Scientist: The target is the head-tail adaptor protein from Clostridium.

Target sequence: MNDMKNRKINILHYVEYENELGETDKKLDYLVKNIWAYYRHATTKETQQAIIANTEVQAVFKINWRNDIDLDCIIEYNGKKYYITDIDDLEGYKSDLKITAYTKDNYNENN

Starting minibinder: QPLNDDDLPKLAIARIIQARIQALRAEGGPAAAAEVRRLIRIHISLLEQIVDSQEERARRERQQQQ

Predicted structure:
């Protein structure tokens, strides 16, 4: 009941493009904009388990299933960039993707 | 905003690390899982460094246009 996808997020990835000199360059660009996601802060247990495993988790997102999200993607939400630490496709059910993520900009977990 | 010569090697390494993470997850087991966790930290650090570099360059460009 608490898994409503009521937040809008953007997802970024690195793309190749041809610059003004005809050379191949790379830039960060939107893979998809304004998609619905479930969002919550990581629980104290999840944060502690991530620290024990020598990694960081601060947020959990859920989106509708898609096949084009990988660890090189970056989530943009509420003016912050979140770096993906795990993607769980729920064993191929193709209903949701659960994404755990980290941002250095989150000092206040009560929001 | 294009990646510069400092950022491009970091992105190349990040892509290699993601491919290795995928291979290790397919292999499975506790040693592979431990290595995946180590590689994830390196991977997010590389992406964060690229983004920070781009944001710093954008900030400097705004200051120089005055």
């Amino acid at each position: 009941m608490n898994d409503m996808k009521n937040r809008k997020i953007n997802i970024l990835h690195y793309v190749e493009y041809e610059n003004e000199l005809g050379e191949t360059d790379k830039k960060l660009d939107y893979l998809v904009k304004n998609i619905w996601a479930y969002y919550r802060h990581a629980t104290t247990k999840e944060t502690q388990q991530a620290i024990i495993a020598n990694t960081e988790v601060q947020a959990v997102f859920k989106i509708n299933w898609r096949n084009d999200i990988d660890l090189d993607c970056i989530i943009e939400y509420n003016g912050k960039k979140y770096y993906i630490t795990d993607i769980d496709d729920l064993e191929g059910y193709k209903s949701d993707l659960k994404i755990t993520a980290y941002t250095k900009d989150n000092y206040n977990e009560n929001n | 905003q294009p990646l510069n010569d400092d950022d491009l090697p970091k992105l190349a390494i990040a892509r290699i690390i993601q491919a290795r993470i995928q291979a290790l997850r397919a292999e499975g087991g506790p040693a592979a899982a431990a290595e995946v966790r180590r590689l994830i930290r390196i991977h997010i650090s590389l992406l964060e460094q690229i983004v920070d570099s781009q944001e710093e360059r954008a900030r400097r460009e705004r200051q120089q246009q005055q």

All structures and outcomes here are computed, and none has been measured.

What does R41P do, in the binder's second helix?

Colleague: The modelled interaction gets stronger, and this variant becomes the running best. Arginine lay against target N54 and T55 and hydrogen-bonded to the N54 backbone. Proline makes no consistent contact, and binder Q18 loses hydrogen bonds too, so the contacts don't explain the gain.

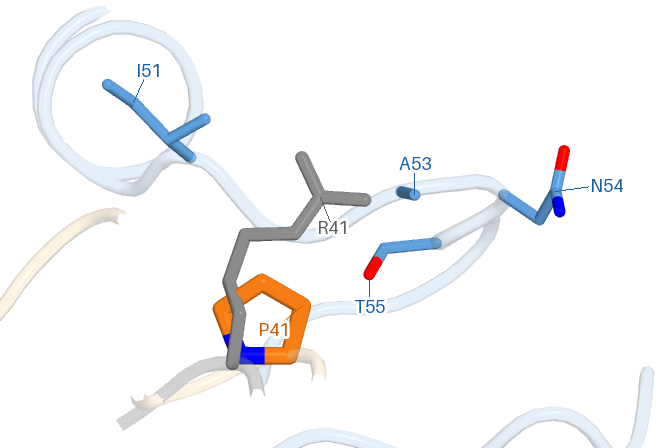
R41P near target A53, N54 and T55, with the old side chain gray, the new one orange and target residues blue. Here and below, any dashes link polar atoms that lie close in one sampled model; only those that persist from model to model count as bonds in the text.

Scientist: And R37K, one turn earlier?

Colleague: It is computed to be favorable, so R41P/R37K is now the running best. Arginine had no lasting contact in the preceding design, and lysine, also positive, only grazes target I52. Binder E48 gains a salt bridge to target K104, which may contribute indirectly.

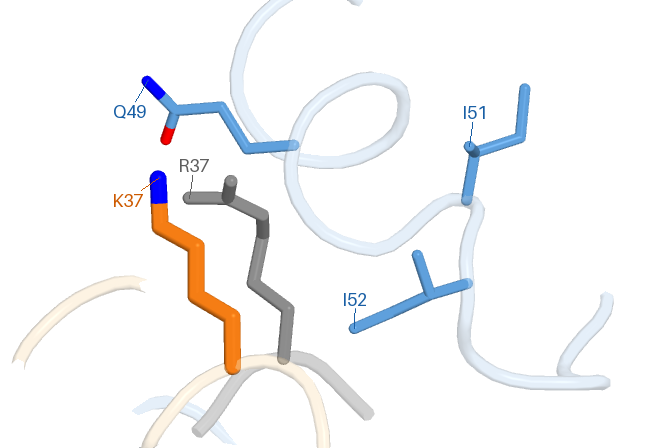
R37K with target Q49, I51 and I52.

Scientist: What about Q18R, in the first helix?

Colleague: Predicted binding is about the same, so glutamine stays. Both side chains rest against target D70, L71 and D72, and arginine adds salt bridges to the two aspartates. The cost of shedding water and immobilizing a long side chain may cancel that attraction.

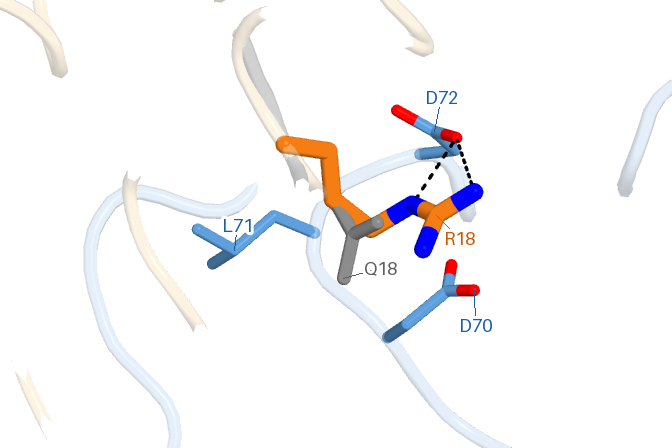
Q18R with target D70, L71 and D72.

Scientist: What happens with P41R, which restores the arginine?

Colleague: The modelled interaction gets weaker. In the running best, proline sits against target I52, while arginine just brushes it. Binder Q18 regains hydrogen bonds to target L71 and D72, yet both comparisons favor proline. Its compact, nonpolar ring may suit this edge of the site.

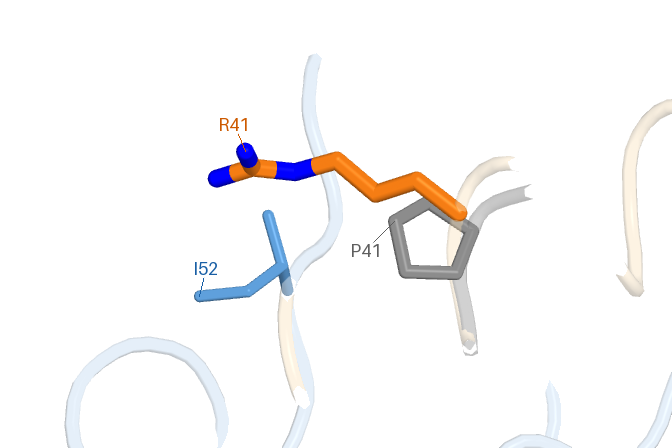
P41R beside target I52.

Scientist: How does H43R fare, in the second helix?

Colleague: It is expected to be a much weaker binder. Histidine touches target L71 and hydrogen-bonds to D72. Arginine keeps the L71 contact, forms a salt bridge with D72 and bonds to the L71 and I84 backbones, but binder L47 loses contact with D72. Perhaps the longer, charged side chain disturbs the neighboring fit.

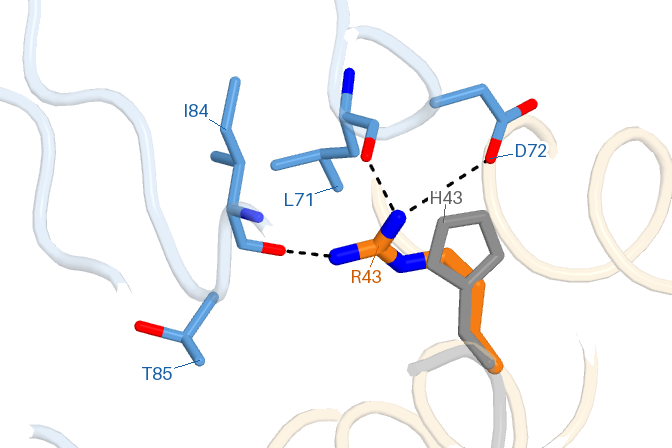
H43R with target L71, D72, I84 and T85.

Scientist: And I44F, next door?

Colleague: By the model, it is far less likely to bind. Isoleucine nestles against target Y83, T85 and Y102. With phenylalanine, no reliable bound arrangement emerges, so its contacts are unknown. Both are hydrophobic, which suggests that size and shape matter here.

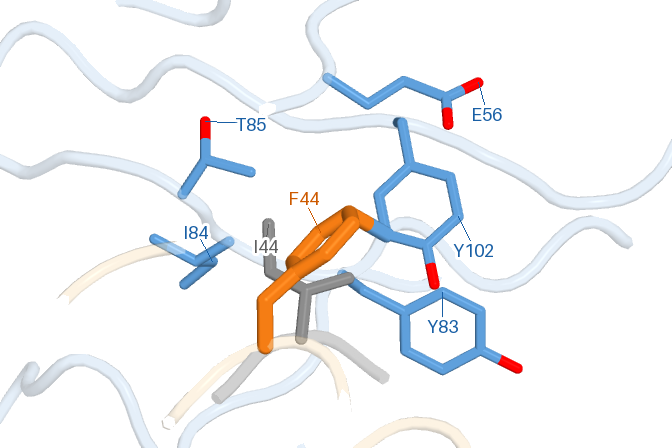
I44F with target Y83, T85 and Y102.

Scientist: What does L47R do, a turn further along?

Colleague: It is predicted to destabilize the complex severely. Leucine lies against target D72 and Y83. Arginine could in principle pair with that aspartate, but the binder's placement becomes uncertain. A long, charged side chain probably fits poorly in the space leucine fills.

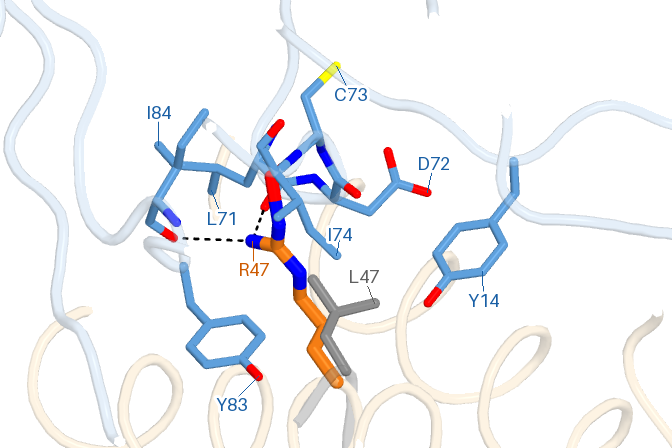
L47R with target D72, I74 and Y83.

Scientist: What about A14I, in the binder's first helix?

Colleague: The substitution is computed to be strongly unfavorable. Alanine only skims target D72, and with isoleucine the model cannot dock the binder convincingly. That light contact may mark a narrow gap with no room for a branched side chain.

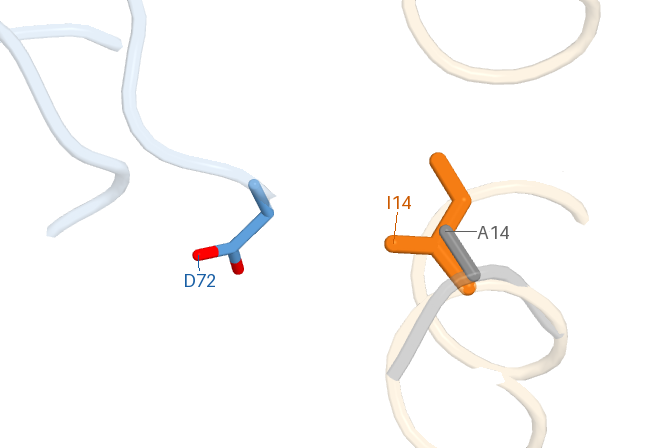
A14I beside target D72.

Scientist: And V51F, in the second helix?

Colleague: This variant is much less likely to bind, by the model. Valine rests on target K81 and Y83, while phenylalanine leaves no trustworthy picture of the complex. Its ring may be too bulky to let the helix lie against these strands.

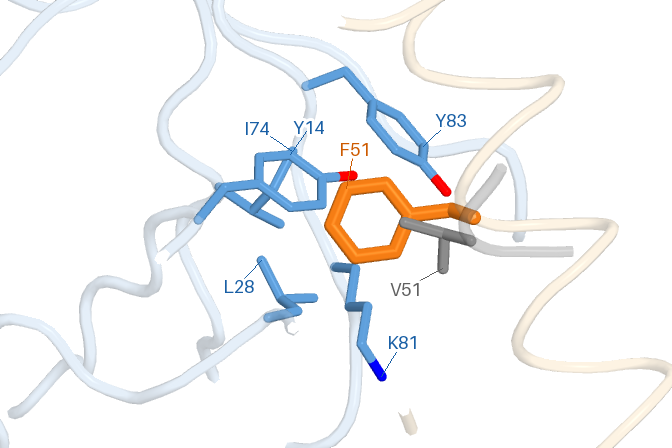
V51F with target I74, K81 and Y83.

Scientist: What does reversing a charge with R25E do?

Colleague: The modelled interaction gets far weaker. Binder R25, in the first helix, forms a salt bridge with target D86. The glutamate variant has no dependable docking position, plausibly because it gives up that pairing and may also repel the aspartate.

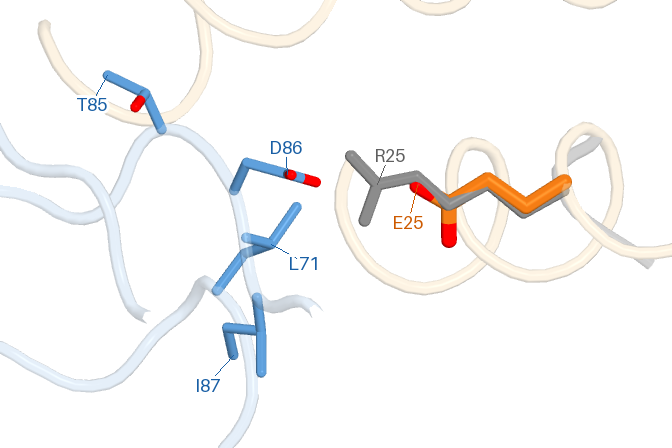
R25E, with the variant laid onto the earlier design's pose, near target T85, D86 and I87.

Scientist: How about L47F, back in the second helix?

Colleague: It is expected to be a far weaker binder. Phenylalanine keeps leucine's contacts with target D72 and Y83 and reaches target Y14, to which binder Q54 now hydrogen-bonds. Those additions don't account for the decline. Together with L47R, it suggests that larger side chains fit poorly here.

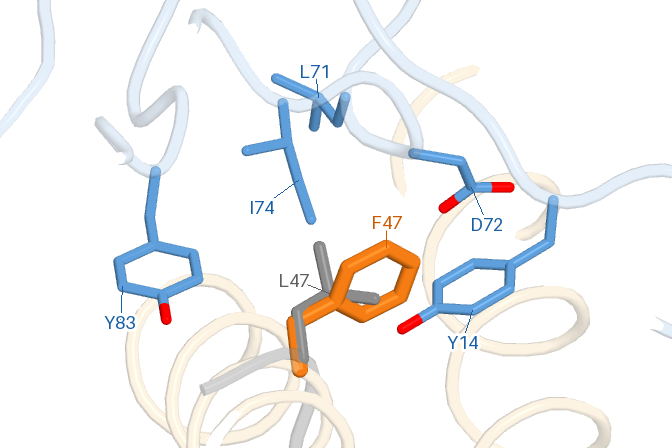
L47F with target Y14, D72 and Y83.

Scientist: And R25F, in the first helix?

Colleague: It is computed to be highly unfavorable, with no well-defined bound position. Phenylalanine cannot replace arginine's salt bridge to target D86. Since neutral and negative replacements both fare badly, losing the positive charge is the likely common cause.

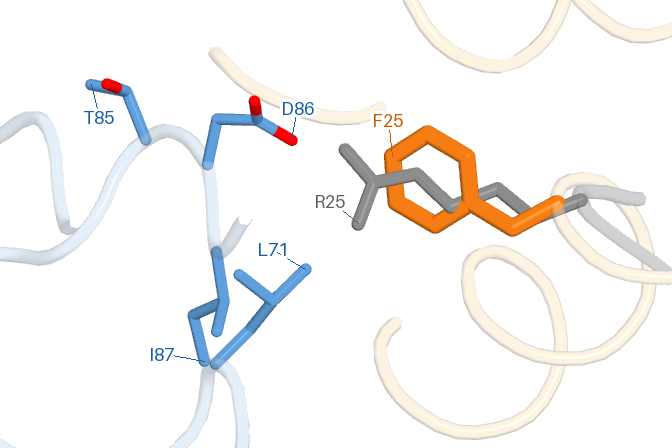
R25F, with the variant laid onto the earlier design's pose, near target L71 and D86.

Scientist: What happens with D52H, late in the second helix?

Colleague: The modelled interaction gets weaker. Aspartate forms a salt bridge with target K104, whereas the mostly neutral histidine finds no regular partner. Binder E48 loses its bridge to that lysine as well, so the two acids may hold it together.

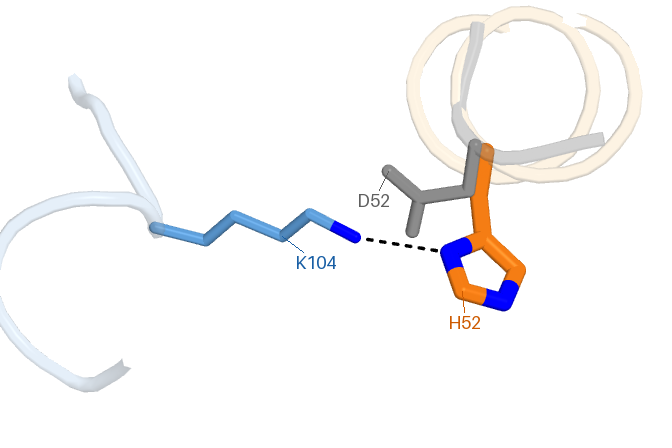
D52H beside target K104.

Scientist: What about P2V, in the binder's opening loop?

Colleague: It is predicted to destabilize the complex greatly. Proline touches target D25, while valine meets target Y17 instead. Binder L3 and Q54 gain contacts with target K27 and Y14 respectively, but binder E48 loses its salt bridge to target K104. Proline's rigidity may help position the loop along the target strand.

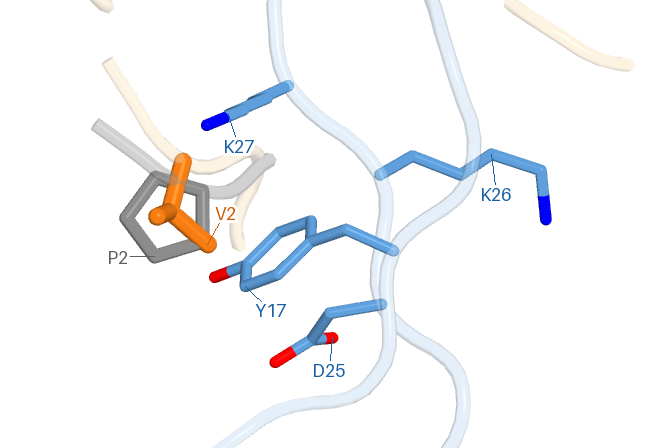
P2V with target Y17, D25, K26 and K27.

Scientist: And I44R, in the second helix?

Colleague: The model makes it far less likely to bind. Isoleucine's packing against target Y83, T85 and Y102 disappears, arginine settles on nothing, and the binder shifts. Binder L11 and R15 move away from target K26, and binder E48 loses its hydrogen bond to target Y102. Alongside I44F, this points to a need for a medium-sized aliphatic side chain.

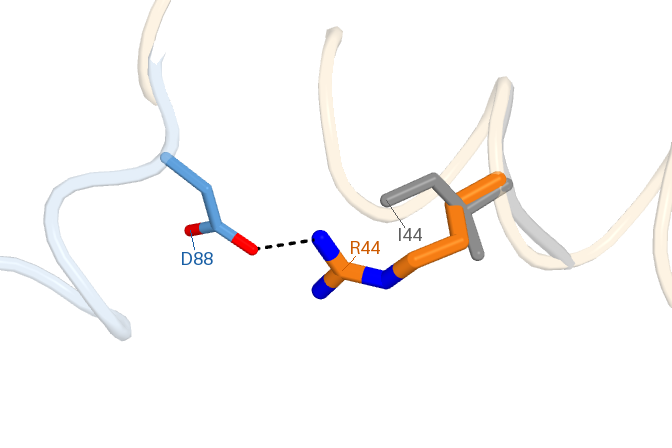
I44R, with the old binder laid onto the new pose, near target D88.

Scientist: What does Q18Y do, in the first helix?

Colleague: The modelled interaction gets much weaker. Tyrosine touches target D70, L71 and D72 just as glutamine does, and binder E48 stops packing against target Y102, which explains little. Since arginine is tolerated, this acidic loop may prefer a flexible polar side chain to a rigid ring.

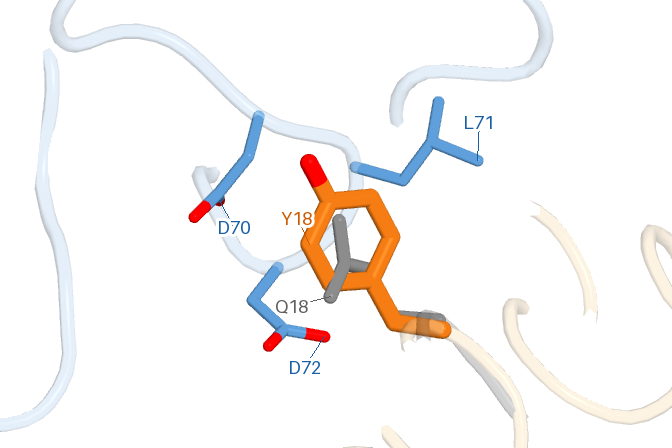
Q18Y with target D70, L71 and D72.

Scientist: Which design is best overall?

Colleague: R37K/R41P. It is expected to be a stronger binder than the starting design, and its interface is modelled with confidence.

Final sequence: QPLNDDDLPKLAIARIIQARIQALRAEGGPAAAAEVKRLIPIHISLLEQIVDSQEERARRERQQQQ

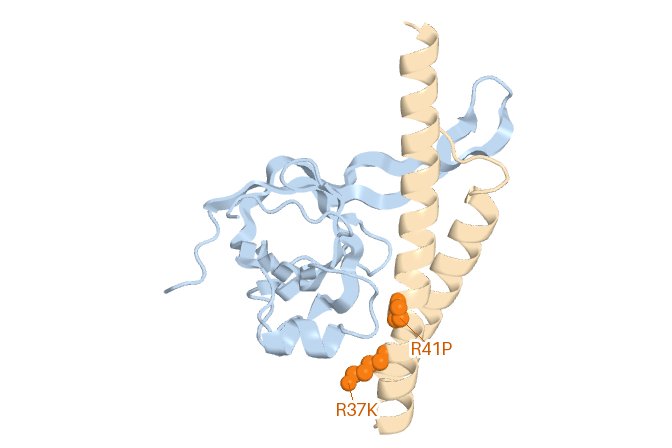
The whole final complex, with the target pale blue, the binder pale orange and the side chains that differ from the start as orange spheres.

Scientist: So what does this target want from a binder?

Colleague: The predictions favor modest aliphatic side chains at binder I44, L47 and V51, packed around target Y83. They favor complementary charges nearby, with binder R25 facing target D86, and binder E48 and D52 facing target K104. At the target's D70–D72 loop, they prefer histidine at binder position 43, a small alanine at 14, and glutamine or arginine at 18.

At the edges, they favor binder P41 and K37 near target I52, and binder P2 beside target D25. Binder L3, L8 and L11 also contact target K26, and binder E55 pairs with target K81, though no variant tests them.

The predictions argue against aromatic rings or arginine in the packed center, against giving up the charge pairs to target D86 and K104, and against assuming that extra contacts mean tighter binding.